# Changing a minibinder against a Listeria booriae HTH crp-type protein

The binder covered a mostly helical surface on the HTH crp-type domain-containing protein of Listeria booriae, where aromatic and aliphatic side chains lay among charged and amide groups. Every structure and binding effect described here was computed, not measured.

Target sequence: MYAELEQLYNMSTIRNNFNQERLFDELLTVSKQEPISVTIKKDTLFSKKLDLNEQICFLVEGITCSYFCNIPTKITSHSQFLNLELVLGTESMDIEAFTDCKLLIFNRLDIMEYLFSTQEGILFLFQYEKEKKNFLFDRVNMLHQKGYPRLLKIMEELAEECGVPVGNESVLPKSFTIKRLASLSSLSTHTVSLFHEKMIQEKVIKKIGGQIILLH

Starting minibinder, 93 residues: MLDLLLRPPEKEDYPMIFRILKAMFDIYGVYKARKMKGEDITEDQVVDIVRKKLKIDKSEEELREIARTVIRAFEKHGGDLTLPVLYEFVASL

A model of the two together, with the target as the first chain:
Amino acid sequence: MYAELEQLYNMSTIRNNFNQERLFDELLTVSKQEPISVTIKKDTLFSKKLDLNEQICFLVEGITCSYFCNIPTKITSHSQFLNLELVLGTESMDIEAFTDCKLLIFNRLDIMEYLFSTQEGILFLFQYEKEKKNFLFDRVNMLHQKGYPRLLKIMEELAEECGVPVGNESVLPKSFTIKRLASLSSLSTHTVSLFHEKMIQEKVIKKIGGQIILLH
Amino acid sequence: MLDLLLRPPEKEDYPMIFRILKAMFDIYGVYKARKMKGEDITEDQVVDIVRKKLKIDKSEEELREIARTVIRAFEKHGGDLTLPVLYEFVASL
Repeated sequence: MYAELEQLYNMSTIRNNFNQERLFDELLTVSKQEPISVTIKKDTLFSKKLDLNEQICFLVEGITCSYFCNIPTKITSHSQFLNLELVLGTESMDIEAFTDCKLLIFNRLDIMEYLFSTQEGILFLFQYEKEKKNFLFDRVNMLHQKGYPRLLKIMEELAEECGVPVGNESVLPKSFTIKRLASLSSLSTHTVSLFHEKMIQEKVIKKIGGQIILLH
Repeated sequence: MLDLLLRPPEKEDYPMIFRILKAMFDIYGVYKARKMKGEDITEDQVVDIVRKKLKIDKSEEELREIARTVIRAFEKHGGDLTLPVLYEFVASL
């Protein structure tokens, strides 16, 4: 019994049959209400404009930072659901707009009703929640790295997610201030500034007009 | 209880499904946190989570059997929360 179920419901099969893109498309098709389009101004916490206990956000455009217990966790700059785990219950979570953000807002109960109308929907939520928890565990492990390589790795990951390529270089958006980099790396702003000076001397980065450019 | 995962649920099943999933993720969270410190989750920790989250009518010995099943399932599957681990947990209830 379990071996047959394993083959039927492995992660690869689940992702092929049910994923965020399919969920988004189906919600647009089966929803009795059109999703609400909302713009959140930069530097605004989503909790100031939305009820994050009942509303699930799909990011259309912008850069966001997710917070778990007031600790910054994930930067997102591409289209996806931001707080889909809300279907399983309330977590202490907020989201900050690092740029102006365009969102589509879905009602939690509409998503829950659709997901639970299918067998794959429950298994999809299980995998989504597992991936979220594993991301947090990976972030905790990252905090054991030394400060300089930790900051560099975070900046490289930000460049990959949000960077603007110019030749072999990558320009970090202005949104990533010293304060935000310090928060994301669990370093003081003073330490981030010192490491940036060292990175400039070593030609790892340069700064033009206050924007950080990763050199490679 | 496993049949709750093998068919689309009815609305009266939702509270139990939520409790099962939340309990499983709480157990996984404690399991991983302990493993990161080089320690193992204990039967007492699993029993406490199951008792508080599922509110099921089981004896202490039945709860300990559930705990041993879950711990063994994690060990069998590399310490990862896979679907087989979830199925073994639900089947033990």

At the start, the binder's first helix met target Leu5 and Gln119. Its second helix ran from target Phe116 past Phe126 to Val140, while its fifth helix and the preceding loop reached target Phe126, Lys130 and the N-terminal region.

## Variant 1: Tyr14Trp + Lys37Ser

Tyr14Trp + Lys37Ser outperformed the starting design in silico. In the binder's second helix, Tyr14 had rested against target Phe116; the larger tryptophan also reached Met112 and Glu113. Binder position 37 made no lasting contact with either side chain, so the broader ring was the likelier cause, though it was not tested alone. Both changes were carried forward in the running best.

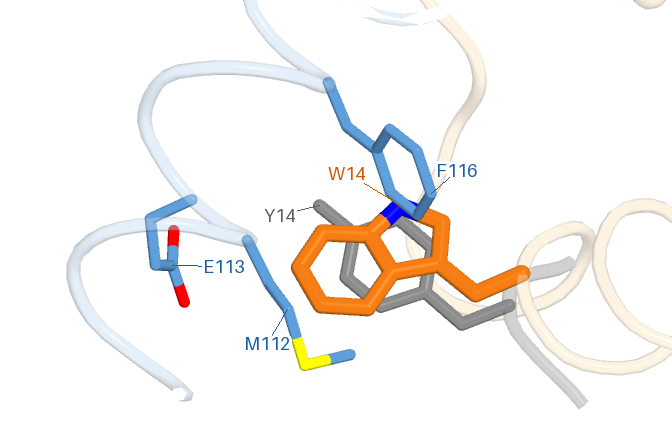
Tyr14Trp is shown with the old side chain in gray, the new one in orange, and target Met112, Glu113 and Phe116 in blue. The close-ups each come from a single predicted structure, whose polar contacts are dashed; the discussion ignores those that don't recur across predictions.

## Variant 2: Trp14Tyr + Leu83Phe

Trp14Tyr + Leu83Phe was predicted to weaken binding greatly, and the binder could not be placed reliably. In the running best, fifth-helix Leu83 lay against target Phe126. Since the starting design had accommodated Tyr14, crowding by phenylalanine was plausible, but the loss of tryptophan's wider contact could also have contributed.

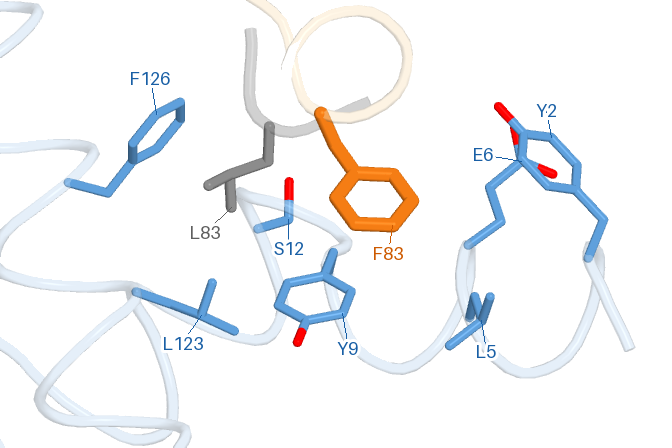
Leu83Phe is shown among target residues including Tyr9, Leu123 and Phe126.

## Variant 3: Phe25Glu + Pro84Ala

With Phe25Glu + Pro84Ala, the design was expected to be a far weaker binder, and no dependable complex emerged. Binder Phe25 had lain against target Phe126, Glu129, Lys130 and Lys133, whereas Pro84 had no steady partner in the running best. Partly burying a negative charge near target Glu129 may have been costly, although the two changes were not separated.

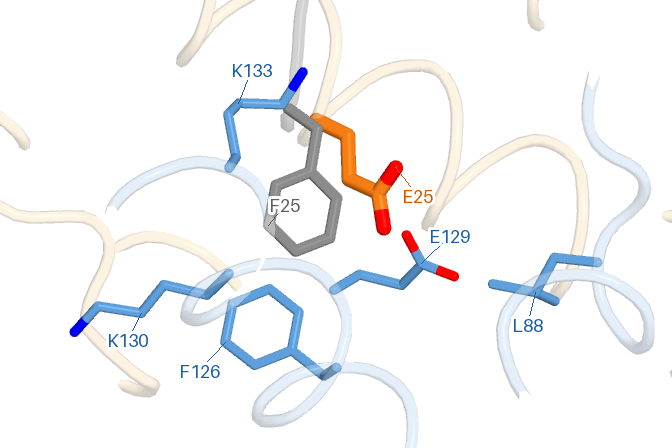
Phe25Glu appears with target Leu88, Phe126, Glu129, Lys130 and Lys133.

## Variant 4: Ile17Asn + Tyr87Val

Ile17Asn + Tyr87Val underperformed the running best in silico. Second-helix Ile17 had nestled against target Ile122, but asparagine only grazed that residue and Phe116. In the fifth helix, Val87 kept tyrosine's contact with target Leu5 and added Tyr2, and contacts near the binder's N-terminus also shifted. A polar amide probably suited the greasy patch poorly, though valine may have shared the blame.

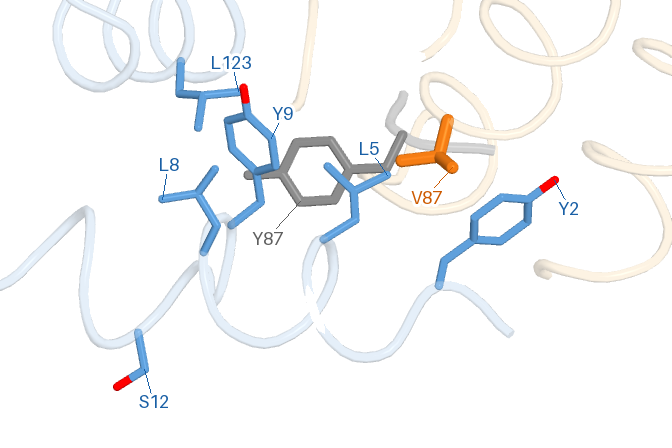
Tyr87Val is drawn with target residues including Tyr2, Leu5 and Tyr9.

## Variant 5: Leu6Lys

Leu6Lys alone was predicted to impair binding severely, leaving the binder's placement uncertain. In the running best, this first-helix leucine had merely brushed target Gln119, so its contacts did not explain the size of the loss. Lysine might have brought charge into a sheltered spot or disturbed the binder's own packing.

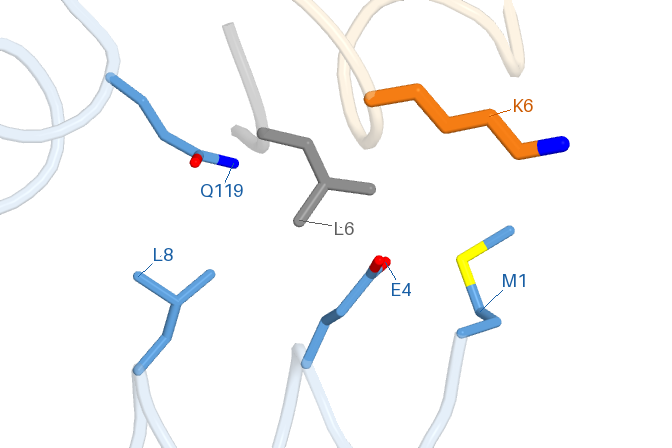
Leu6Lys appears beside target Met1, Glu4, Leu8 and Gln119.

## Variant 6: Asp80Tyr + Glu88Phe

Asp80Tyr + Glu88Phe underperformed by a wide margin in silico and gave no trustworthy arrangement. Binder Asp80, in a loop, had formed a salt bridge with target Lys130, which neutral tyrosine could not replace. Fifth-helix Glu88 had lacked a steady contact, making the lost charge pair a reasonable but unisolated explanation.

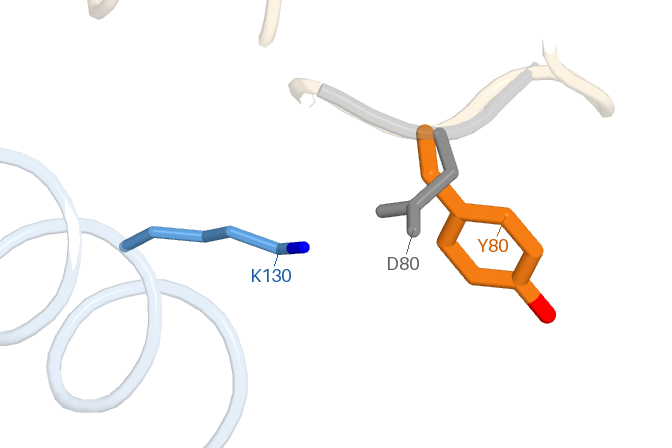
Asp80Tyr, laid onto the earlier design's pose, is shown with target Lys130.

## Variant 7: Leu5Tyr + Glu88Trp

A much weaker binder was expected from Leu5Tyr + Glu88Trp, and its position on the target was unresolved. Binder Leu5 had hydrogen-bonded to target Gln119 through its backbone, which tyrosine could in principle also do, and Glu88 had no steady contact to lose. The old contacts therefore left this result unexplained.

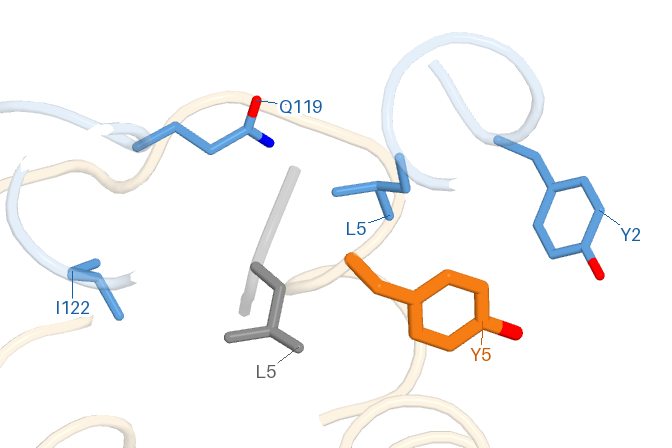
Leu5Tyr is shown with target Tyr2, Leu5, Gln119 and Ile122.

## Variant 8: Leu5Val + Trp14Leu

Leu5Val + Trp14Leu was predicted to weaken binding sharply, with no reliable complex to inspect. Leucine lacked the flat ring that binder Trp14 had presented to target Met112, Glu113 and Phe116. Valine, a poorer helix former than leucine, might also have unsettled the binder backbone that bonded to target Gln119.

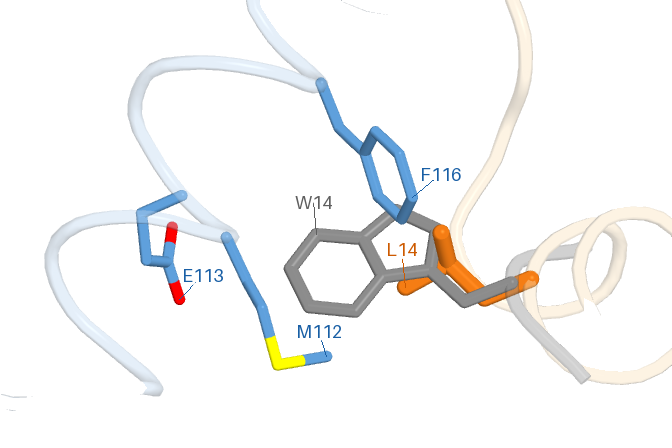
Trp14Leu is overlaid on the earlier design's pose beside target Met112, Glu113 and Phe116.

## Variant 9: Pro8Ser + Phe25Pro

Pro8Ser + Phe25Pro left predicted binding about unchanged and was not kept. Binder loop residue Pro8 had leaned on target Ser117 and Thr118, while serine only skimmed Ser117. Binder Pro25 retained target Glu129 and Lys133 but lost Phe126 and Lys130.

Amid other shifts, binder Trp14 gained a hydrogen bond to the backbone of target Phe116, and binder Leu21 settled against the same residue. These gains may have offset the losses, even though proline usually strains a helix.

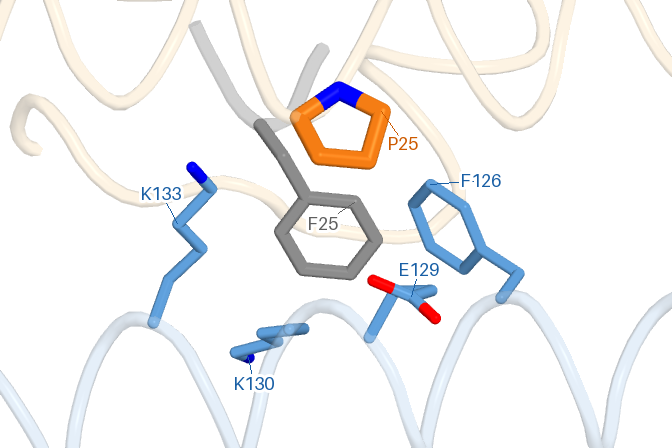
Phe25Pro appears with target Phe126, Glu129, Lys130 and Lys133.

## Variant 10: Leu6Tyr + Lys11Gln

In silico, Leu6Tyr + Lys11Gln greatly underperformed the running best and could not be positioned with confidence. Second-helix Lys11 had made a salt bridge with target Glu113, and glutamine removed the necessary charge. Yet replacing binder Leu6 had already been damaging by itself, so either change could have been responsible.

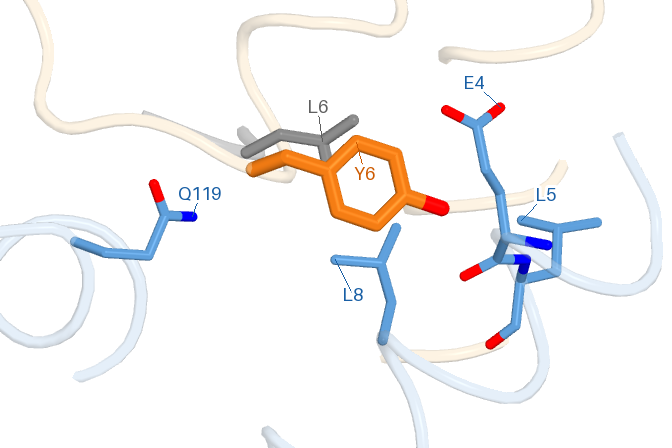
Leu6Tyr, placed on the earlier design's pose, is drawn with target Glu4, Leu5, Leu8 and Gln119.

## Variant 11: Leu86Gln

The single change Leu86Gln was predicted to impair binding heavily, and no convincing complex was obtained. Fifth-helix Leu86 had sat against the ring of target Phe126, as had binder Phe25, Leu81 and Leu83. Glutamine probably fitted this hydrophobic cluster poorly in both shape and polarity.

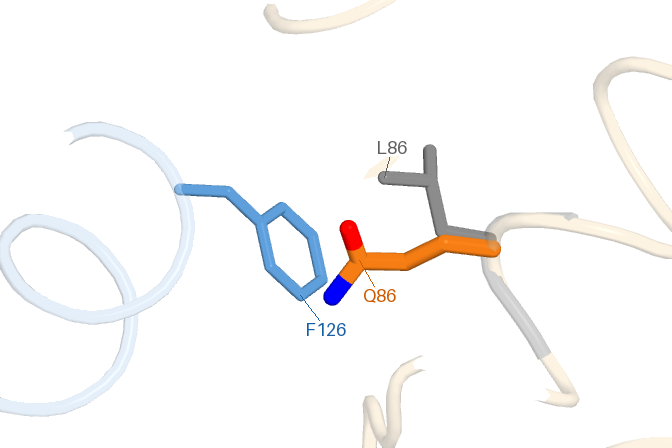
Leu86Gln is superimposed on the earlier design's pose next to target Phe126.

## Variant 12: Trp14Tyr + Asp80Asn

Trp14Tyr + Asp80Asn was expected to give a far weaker binder, whose placement remained doubtful. Asparagine kept roughly the size of binder Asp80 but not the charge that paired with target Lys130. This again suggested that the salt bridge mattered, although the tryptophan that had reached target Met112 and Glu113 was removed too.

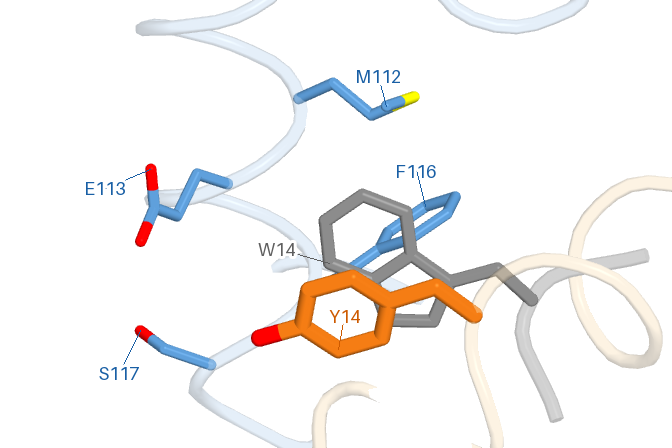
Trp14Tyr is shown with target Met112, Glu113, Phe116 and Ser117.

## Variant 13: Lys11Leu + Gly29Ser

Together, Lys11Leu + Gly29Ser were predicted to weaken binding greatly, yielding no dependable structure of the pair. Leucine could not preserve the salt bridge from binder Lys11 to target Glu113. Farther along the second helix, serine added bulk where Gly29 had lightly touched target Phe137. Lost charge and crowding were both possible causes.

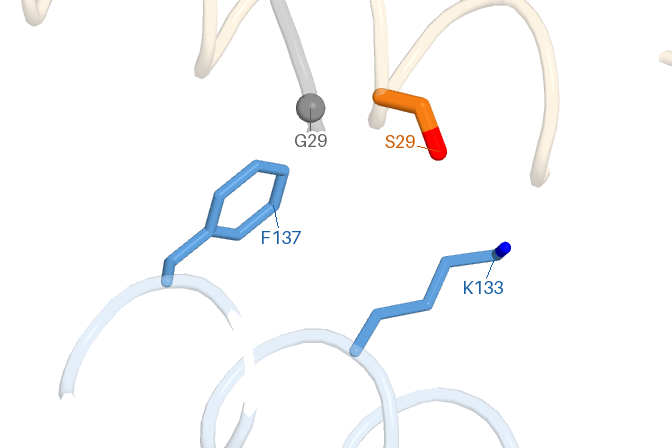
Gly29Ser appears beside target Lys133 and Phe137.

## Variant 14: Leu5His + Leu86Phe

Leu5His + Leu86Phe underperformed severely in silico, and its contacts could not be assigned. Binder Leu5 had bonded through its backbone to target Gln119, and binder Leu86 had met target Phe126. Phenylalanine kept the hydrophobic character but may have been too bulky, although histidine's share was unknown.

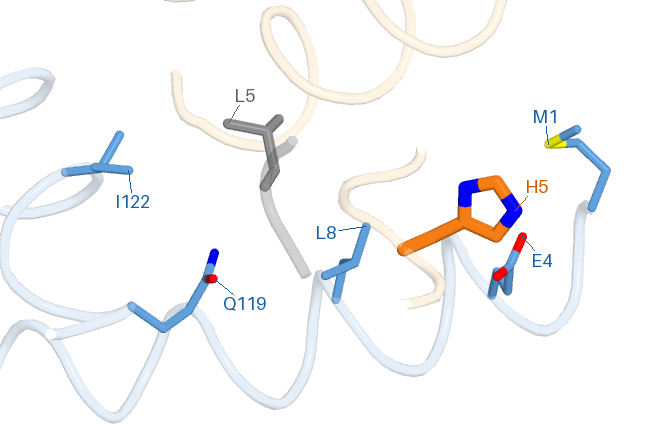
Leu5His, laid onto the earlier design's pose, is shown with target residues including Leu8, Gln119 and Ile122.

## Variant 15: Trp14Phe + Leu86Ile

Trp14Phe + Leu86Ile was predicted to impair binding greatly, with no credible placement. Phenylalanine offered target Phe116 and its neighbors a smaller ring without a hydrogen-bond donor, while isoleucine moved the branch point of the side chain facing target Phe126. At least one of these conservative changes, or their combination, appeared to be poorly tolerated.

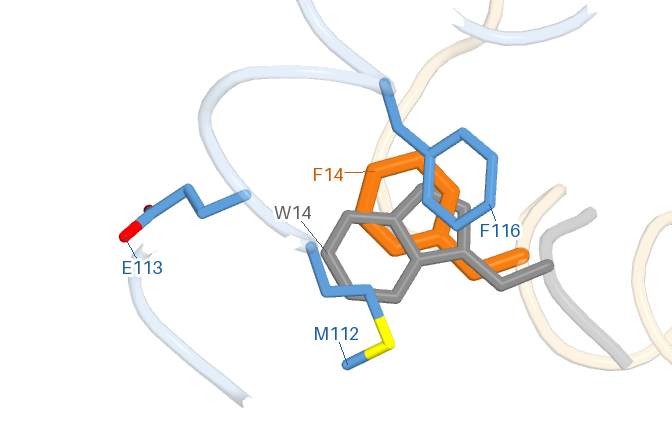
Trp14Phe is drawn with target Met112, Glu113 and Phe116.

## Variant 16: Pro9Leu

Pro9Leu alone was predicted to strengthen binding and joined the running best. In the loop between the binder's first two helices, Pro9 had touched target Phe116 and Ile122. Leucine stayed against Phe116 and formed a backbone-to-backbone hydrogen bond with it. Binder Lys11 and Leu21 gained packing against target Glu113 and Ile122, respectively, while binder Pro8 left target Thr118. Proline has a restricted backbone and no amide hydrogen, so replacing it plausibly let the loop fit better.

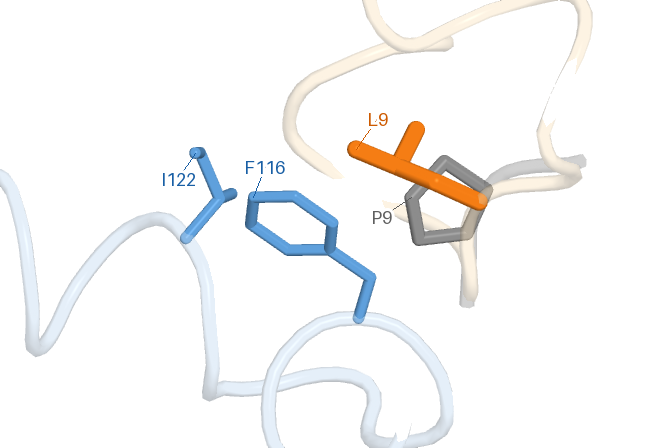
Pro9Leu is shown beside target Phe116 and Ile122.

## Variant 17: Trp14His + Leu81Ile

Trp14His + Leu81Ile outperformed the running best in silico, and both changes were kept. Binder His14 gave up target Met112 and Glu113 but stayed against Phe116 and hydrogen-bonded to its backbone. Loop residue Ile81 preserved leucine's contact with target Phe126 and its backbone hydrogen bond to target Lys130, and now packed against that lysine as well.

Binder Leu9 moved to target Ser117 and Thr118, losing its Phe116 contacts, hydrogen bond included. Binder Leu4 gained a backbone bond to target Gln119. The benefit may have come from either change or from this wider adjustment.

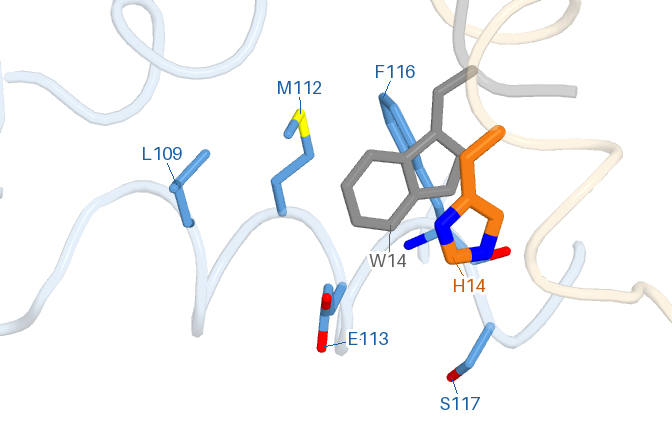
Trp14His appears with target Leu109, Met112, Glu113, Phe116 and Ser117.

## The resulting design

The overall best was variant 17, which differed from the start by Pro9Leu + Tyr14His + Lys37Ser + Leu81Ile. It was expected to be a far stronger binder than the starting design, and its interface was modelled with confidence.

Final sequence: MLDLLLRPLEKEDHPMIFRILKAMFDIYGVYKARKMSGEDITEDQVVDIVRKKLKIDKSEEELREIARTVIRAFEKHGGDITLPVLYEFVASL

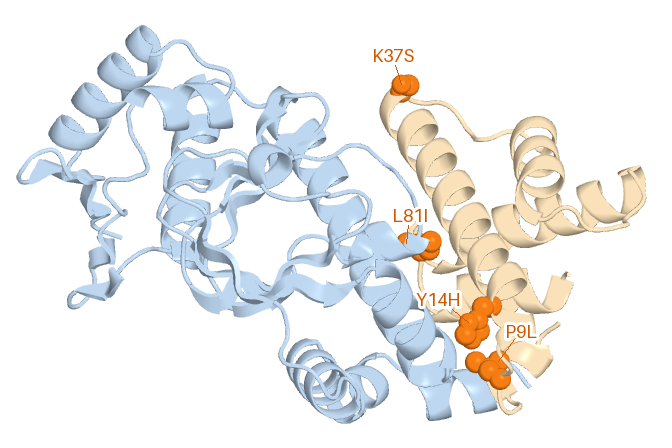
The whole final complex is shown with the target in pale blue, the binder in pale orange, and side chains that differ from the start as orange spheres.

## What this target wanted from a binder

The predictions favored hydrophobic cover for two target patches. Binder Ile17, Phe18 and Leu21 covered the one formed by Leu88, Phe116 and Ile122, while binder Phe25, Ile81, Leu83 and Leu86 surrounded Phe126. Position 86 had the clearest case for leucine, whereas position 25 tolerated proline in one pairing.

Around these patches, the favored design paired binder Lys11 with target Glu113 and binder Asp80 with target Lys130, and held target Gln119 through backbone hydrogen bonds. On the binder, leucine was preferred to proline at position 9. Position 14 appeared to suit a ring bearing an NH donor, with histidine alongside Ile81 giving the best result.

The predictions argued most directly against lysine at binder position 6 and glutamine at 86. From paired changes only, they also discouraged removing either salt bridge, replacing binder Leu5, enlarging Leu83, or putting polar side chains at positions 17 and 25.